A tyrosine on one of the target's helices sat at the center of the site, ringed by side chains from both antibody chains. The target was a PqqD family peptide modification chaperone from Pontixanthobacter, and the binder was an antibody Fv. Every structure and binding outcome described here was computed, and none came from an assay.

Target sequence: MSAIRKASGEFIETDVDDETIIVSLASGELFSVKETGLAIWKLIDGSRDRGQLITALSAAYSVDETEIAYDIDAFLTDAARAGLLA

Starting antibody: VH: QVQLVQSGGGLVQPGGSLRVSCAASGFTLSDYIMDWVRQAPGKGFEWVGRSVYVAGEETTEYAASVRGRFTISRHTSEDLLYLELNTVKTEDTAVYFCARDSEPDYLGYDGRPEIDIWGQGTMVTVSS VL: DIQMTQSPSSVSASVGDRVIITCRASQGISNYLAWYQQKPGRAPRLLIYDASSLQSGVPSRFSGRGSGTEFTLTINSLQPEDFATYYCQQYYSYPLTFGGGTKVEIK

The predicted pose of the binder on its target:
Amino acid sequence: MSAIRKASGEFIETDVDDETIIVSLASGELFSVKETGLAIWKLIDGSRDRGQLITALSAAYSVDETEIAYDIDAFLTDAARAGLLA
Amino acid sequence: QVQLVQSGGGLVQPGGSLRVSCAASGFTLSDYIMDWVRQAPGKGFEWVGRSVYVAGEETTEYAASVRGRFTISRHTSEDLLYLELNTVKTEDTAVYFCARDSEPDYLGYDGRPEIDIWGQGTMVTVSS
Amino acid sequence: DIQMTQSPSSVSASVGDRVIITCRASQGISNYLAWYQQKPGRAPRLLIYDASSLQSGVPSRFSGRGSGTEFTLTINSLQPEDFATYYCQQYYSYPLTFGGGTKVEIK
Repeated sequence: MSAIRKASGEFIETDVDDETIIVSLASGELFSVKETGLAIWKLIDGSRDRGQLITALSAAYSVDETEIAYDIDAFLTDAARAGLLA
Repeated sequence: QVQLVQSGGGLVQPGGSLRVSCAASGFTLSDYIMDWVRQAPGKGFEWVGRSVYVAGEETTEYAASVRGRFTISRHTSEDLLYLELNTVKTEDTAVYFCARDSEPDYLGYDGRPEIDIWGQGTMVTVSS
Repeated sequence: DIQMTQSPSSVSASVGDRVIITCRASQGISNYLAWYQQKPGRAPRLLIYDASSLQSGVPSRFSGRGSGTEFTLTINSLQPEDFATYYCQQYYSYPLTFGGGTKVEIK
């Protein structure tokens, strides 16, 4: 699987406290990303595929890969639908 | 109407191959996580695997019992989901269901999707 | 793998009865549990998700409770159309796993 990348020209983002606010430039839709979703978002930098995201988050939070994989799959599906991934 | 319509299946010999198809209607397949689940005659359910479609690329997870033998794939422009069963065993005899997961809500709040829509099922019989 | 154990395996009941079905997980699964109804020869139907949330279009006589390792499905006033097999299913981790089922049949 290819490394996962943000659609960098398709949104703007701003950190506010413990979350990141993302605004889609195409739709004007606003997303408030926090907690597990924010941790996933911050690791998407074009250097990691799905498996590498799972391994990194599993290690960071000391949880089984089979648990975090579900969260990553849900996040990636939602982010792709929102036009935030390339 | 949101629905999943399955086709394919039938009788296959051990070691053989066949494909089960699933057509999505009333929703865009590429927006959803999709699953295959099977039910042996008179038995409960076993999850077979899932397909996650992200930015034009598909990734899959499989149950250990079928990993390396079964392949889930999509024909997204036609809203079709496939399960290819290869190197089949008699233990693979079951009704195979395709299933849609609910819409994830992870960008707003931590929502894990659950299976919310099932196809009608397709019988696969593995017998010599 | 997380094992899901349902009890009872079957129950005989009359229309109007209250039926309670129990599901136990071999480890904590938070509230990531769904309940399905299946009639013979039919696809399953989602009743309850997130342990206690009622799916749209499902009658309010169905309710779910629990978190962690112990969960229940309650049918408060059994109707003729409720005679079916009921399954719990966890979506806490891969692989997704189901309980063995509880057949609710006419007394």

Numbering runs sequentially along each chain. Antibody residues are marked heavy or light, and unmarked residues belong to the target. The central tyrosine, Y70, shared its helix with the acidic E67, D71, D73 and D78, while F31, F75, A79 and L84 formed a nonpolar patch under CDR-H3. The starting antibody served as the initial working design.

Heavy I33R was predicted to destabilize the complex severely. The isoleucine, in CDR-H1, had rested against D73 and T77, and the variant could not be placed reliably on the target. Arginine might seem a natural partner for D73, but it may have been too long for the space.

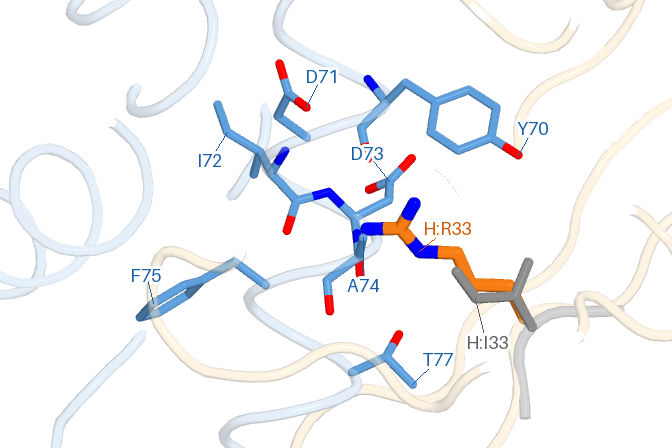
Heavy I33R is laid onto the earlier pose near D73 and T77, with the old side chain gray, the new one orange and target residues blue. Throughout, dashed lines are the polar contacts of just the one model drawn; the text follows the consensus of the predictions, so the two can differ.

With heavy L107D, predicted affinity fell sharply. This CDR-H3 leucine had nestled among F31, F75, A79 and L84 while its backbone hydrogen-bonded to D78. Aspartate only grazed S32 and K34, probably because burying a charge in a nonpolar patch beside another acid is costly.

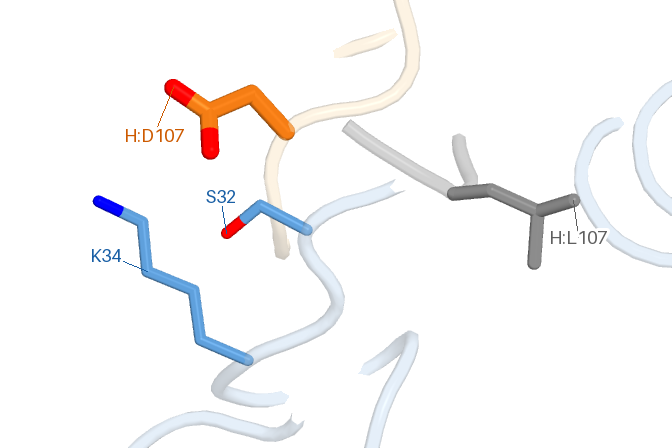
Heavy L107D is shown near S32 and K34, with the old binder laid onto the new pose.

The modelled interface deteriorated with heavy V54L, in CDR-H2. Leucine touched L76 as valine had, but heavy R50 lost its hydrogen bond to Y70 and heavy E57 its packing against S2. The extra bulk may have shifted neighboring contacts.

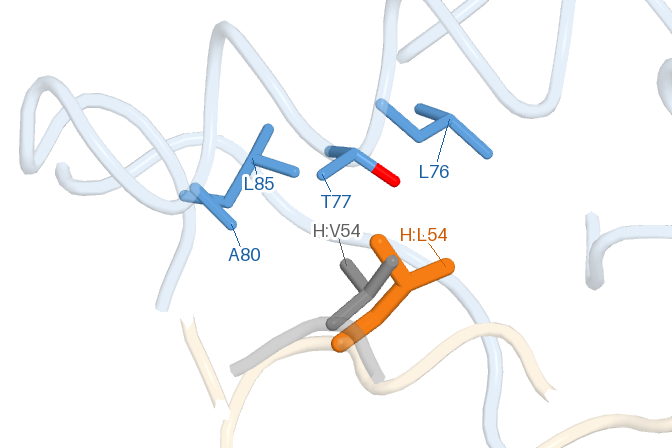
Heavy V54L is shown beside L76, T77, A80 and L85.

Heavy V54T + light Y92N was predicted to destabilize the complex greatly. Besides the valine's contact with L76, the pair put at risk a CDR-L3 tyrosine that had leaned on E67 and hydrogen-bonded to it. No dependable pose emerged, and the loss could not be assigned to either mutation.

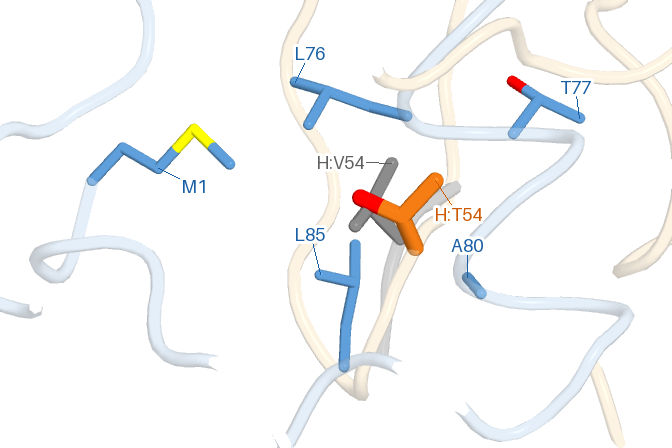
Heavy V54T is laid onto the earlier pose near L76, T77 and A80.

Light Y94S made predicted affinity fall steeply. The CDR-L3 tyrosine had lain against A69 and Y70, hydrogen-bonding to D73 and, backbone to backbone, to T66. Serine merely brushed T66 and Y70, and heavy E61 lost its salt bridge to target R50. A hydroxyl without the ring's reach and surface was apparently insufficient.

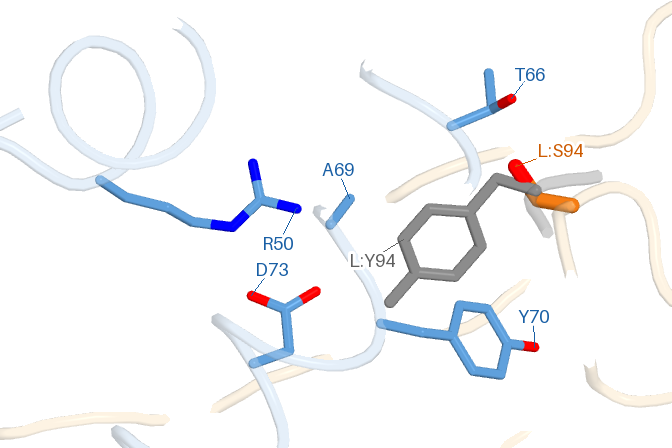
Light Y94S is shown with T66, A69, Y70 and D73.

Heavy D101L, in CDR-H3, was predicted to stabilize the complex and entered the working design. Both side chains made only marginal contact with Y70, and heavy I33 lost its contact with D73, so the contacts did not explain the gain. Removing a negative charge near an acidic helix was one possible benefit.

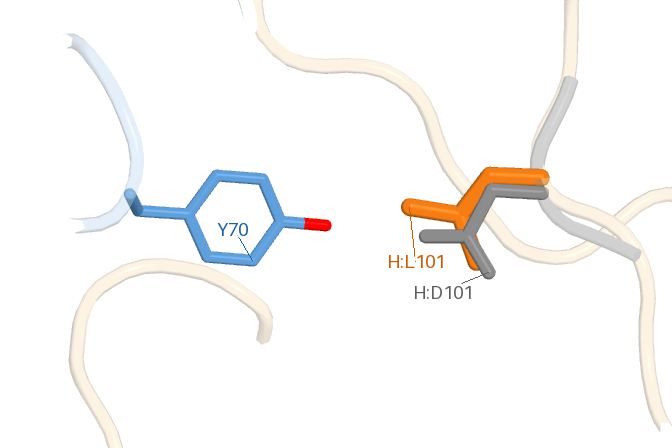
Heavy D101L is shown beside Y70.

Predicted affinity fell with heavy V54Y + heavy S102P. The tyrosine kept L76 and reached I4, but heavy E57 lost its hydrogen bond to the S2 backbone. Neither serine nor proline at heavy 102 engaged the target steadily. Crowding in CDR-H2 or a stiffened CDR-H3 could have been responsible.

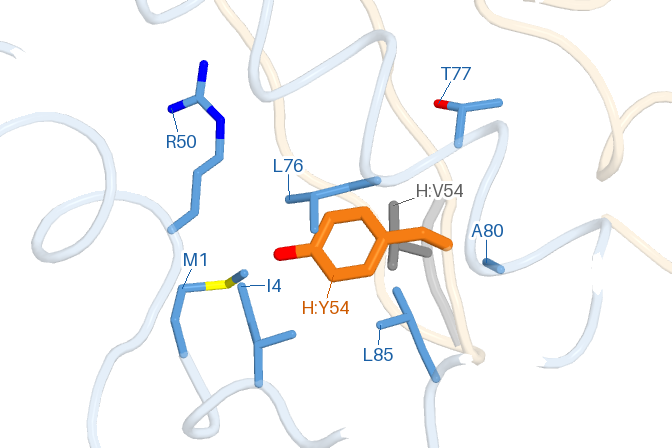
Heavy V54Y is shown with I4, L76 and nearby target residues.

Heavy R50S + light Y91K caused the modelled interface to deteriorate. Both original residues had pressed against Y70, and the CDR-H2 arginine had also hydrogen-bonded to it. Serine made no lasting contact and lysine scarcely reached Y70, suggesting that together they opened the enclosure around its ring.

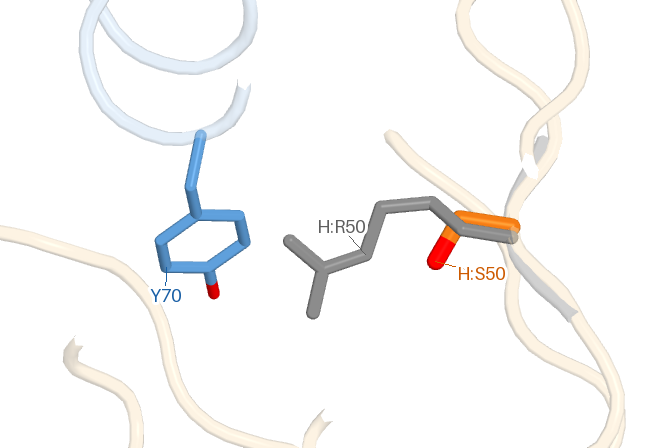
Heavy R50S is shown beside Y70.

For heavy E57R + heavy D105T, predicted affinity fell a long way. Threonine removed a CDR-H3 charge that had sat close to the like-charged D78. However, the CDR-H2 glutamate had hydrogen-bonded to the side chain and backbone of S2, whereas arginine only skimmed M1 and S2. That loss may have outweighed any relief, although neither mutation was tried alone.

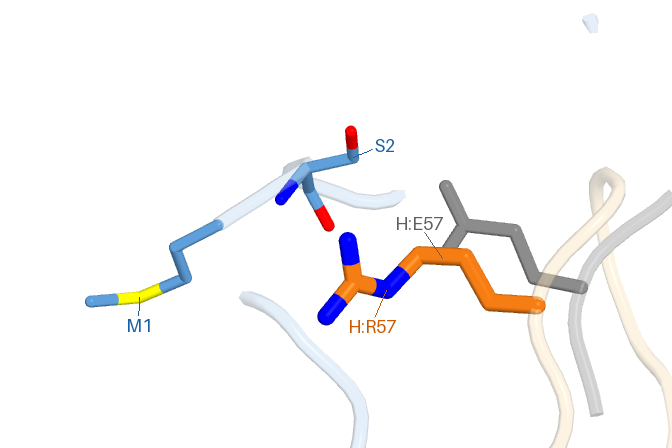
Heavy E57R is shown with M1 and S2.

The modelled interface improved with heavy T59Y + heavy Y106F, and both were carried forward. Heavy Y59, in CDR-H2, retained the threonine's contacts with M1 and target R50, perhaps offering them a broader face. In CDR-H3, heavy Y106 had touched G37, D71, A74 and F75 and hydrogen-bonded to D71. Phenylalanine, lacking the hydroxyl, settled against F31, V33 and D78 instead, a largely nonpolar setting that may have suited it. Either mutation could have supplied the gain.

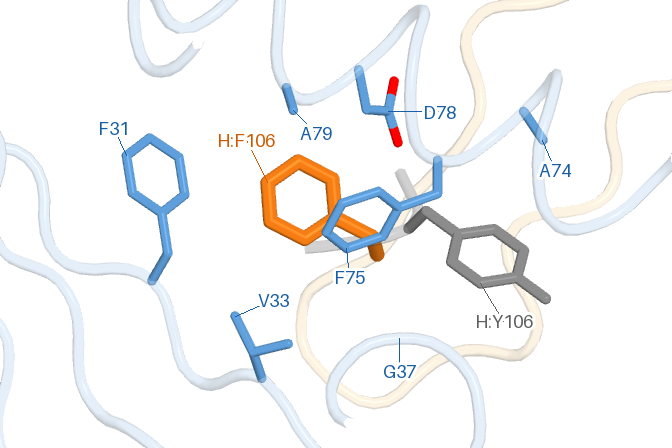
Heavy Y106F is shown among F31, V33, G37, A74, F75 and D78.

Heavy P104Y + light Y94V was predicted to destabilize the complex strongly. The new CDR-H3 tyrosine added A74 and F75 to the proline's contact with D78, but heavy E103 lost its salt bridge to R81. Light V94 gave up the hydrogen bonds to T66 and D73 and hardly met Y70. This resembled light Y94S, though replacing a loop-shaping proline may also have mattered.

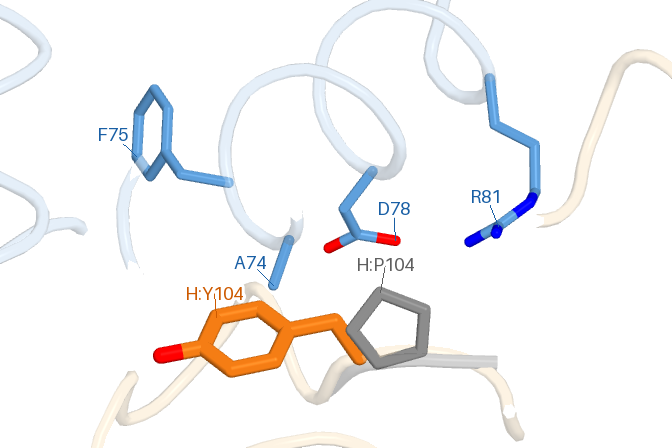
Heavy P104Y is shown with A74, F75, D78 and R81.

Restoring the original aspartate through heavy L101D made predicted affinity fall sharply. Contact with Y70 stayed marginal, and heavy P104 and heavy F106 even gained contacts. Again the contacts offered no explanation, but the reversal supported leucine's value in a different background, and it stayed.

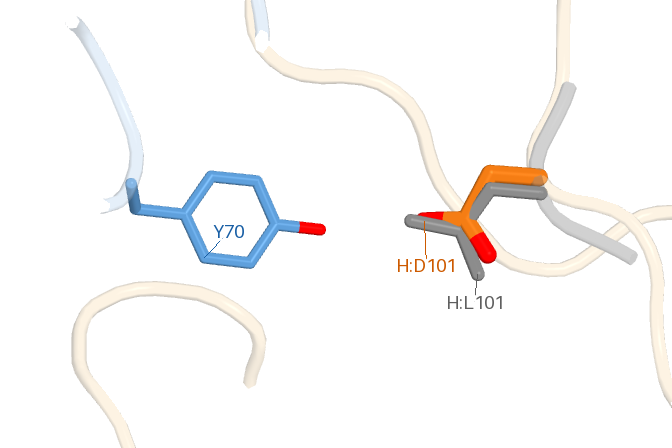
Heavy L101D is shown beside Y70.

Predicted affinity rose with heavy G108N, which joined the working design. The CDR-H3 glycine had only brushed S32 and K34. Asparagine lay against F31 and hydrogen-bonded to the S32 backbone, while its own backbone bonded to K34. An amide is well suited to pairing with exposed backbone groups, so it plausibly fastened the loop to this strand.

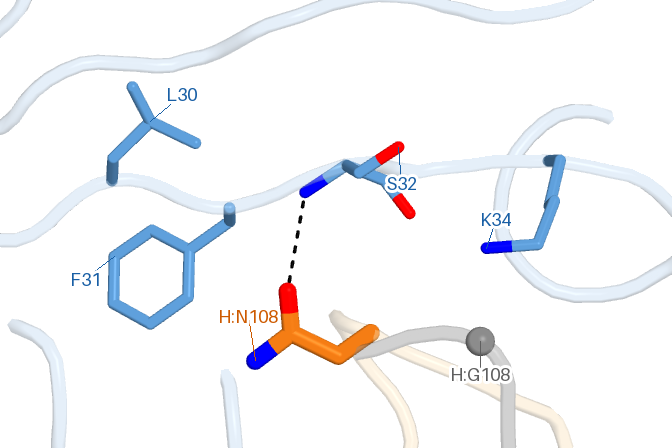
Heavy G108N is shown with L30, F31, S32 and K34.

With heavy R112Y, the modelled interface deteriorated greatly. The CDR-H3 arginine had flanked Y70, formed a salt bridge with D71 and hydrogen-bonded to the E67 backbone. Tyrosine still touched Y70 and hydrogen-bonded to D71, but the salt bridge was gone and heavy R50 came away from Y70. This acidic stretch seemed to favor a positive charge.

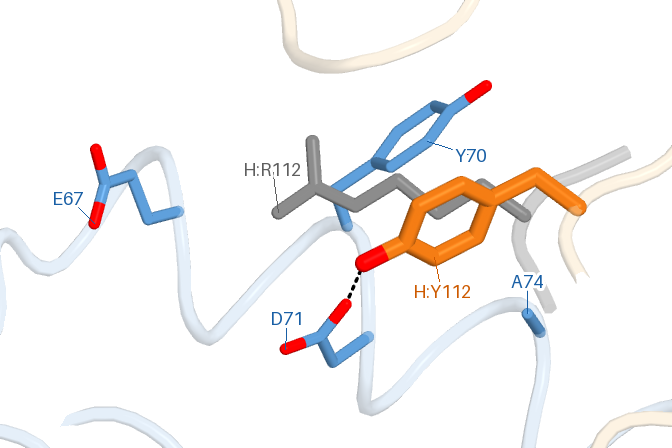
Heavy R112Y is shown with E67, Y70, D71 and A74.

Light Y91F left predicted affinity essentially unchanged, and the working design kept its tyrosine. Either ring at this CDR-L3 position rested against Y70, implying that the hydroxyl contributed little.

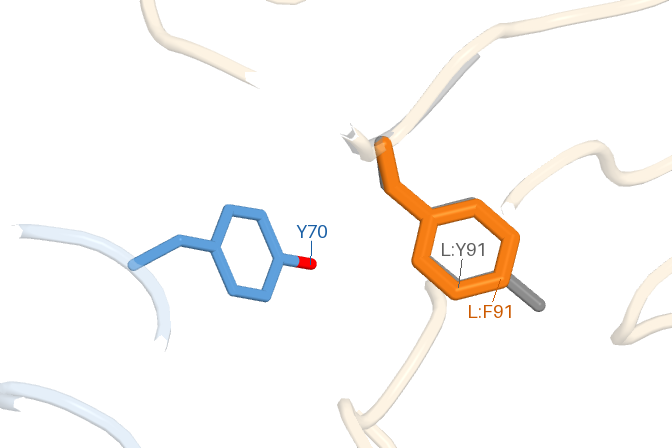
Light Y91F is shown beside Y70.

Light Y92W + light Y94R was predicted to destabilize the complex. Tryptophan still lay against E67 but no longer hydrogen-bonded to it. Arginine preserved the backbone bond to T66 and contact with Y70, yet lost the bond to D73 and brought a positive charge near target R50. Heavy R50 and heavy P113 also lost their hydrogen bonds to Y70, so several effects may have combined.

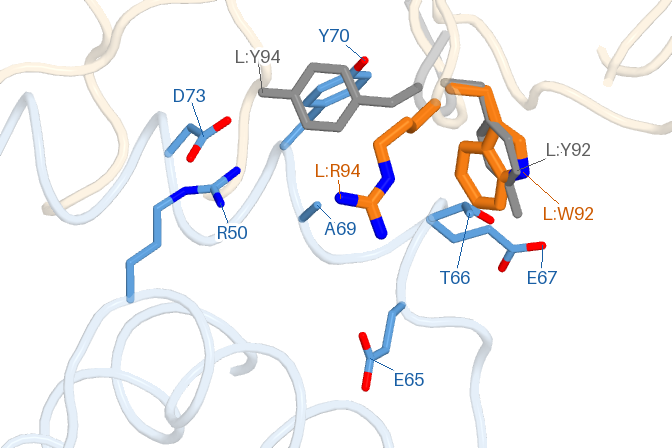
Light Y92W + light Y94R is shown with target R50, T66, E67, Y70 and D73.

The best design overall carried heavy T59Y + heavy D101L + heavy Y106F + heavy G108N, with the light chain unchanged. Its predicted affinity was far above that of the start, and its interface was modelled with confidence. In that model, heavy F106 lay against T36, G37, D71, A74 and F75, much as the original tyrosine had, so its earlier shift toward F31 did not persist.

Final antibody: VH: QVQLVQSGGGLVQPGGSLRVSCAASGFTLSDYIMDWVRQAPGKGFEWVGRSVYVAGEEYTEYAASVRGRFTISRHTSEDLLYLELNTVKTEDTAVYFCARLSEPDFLNYDGRPEIDIWGQGTMVTVSS VL: DIQMTQSPSSVSASVGDRVIITCRASQGISNYLAWYQQKPGRAPRLLIYDASSLQSGVPSRFSGRGSGTEFTLTINSLQPEDFATYYCQQYYSYPLTFGGGTKVEIK

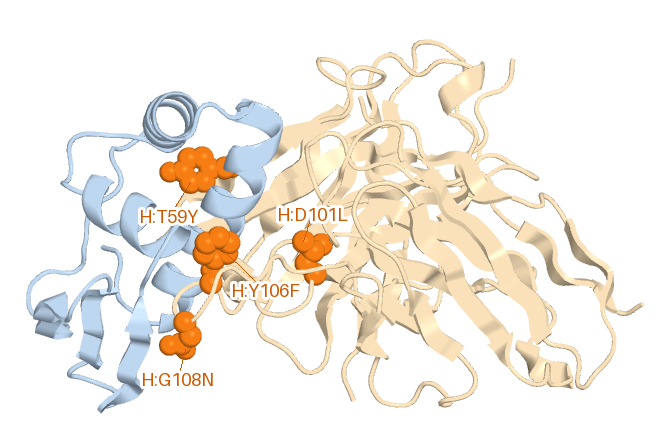
The whole final complex is shown with the target pale blue, the antibody pale orange and side chains that differ from the start as orange spheres.

The predictions favored a binder that enclosed Y70 and satisfied the acids around it. That meant tyrosine at light 94 to reach D73, arginine at heavy 112 to pair with D71, and an aromatic ring at light 91, with heavy R50, heavy P113 and light Y92 retained alongside. They also favored leucine at heavy 107 for the nonpolar patch, asparagine at heavy 108 for the adjoining strand, and leucine over aspartate at heavy 101. Heavy Y59 and heavy F106 were favored as a pair, while compact nonpolar side chains suited heavy 33 and 54.

The predictions argued against putting a charge in place of the nonpolar contacts at heavy 33 or 107, enlarging heavy 54, shrinking light 94 or neutralizing heavy 112. Less directly, they warned against giving up the hydrogen bonds from heavy E57 to S2.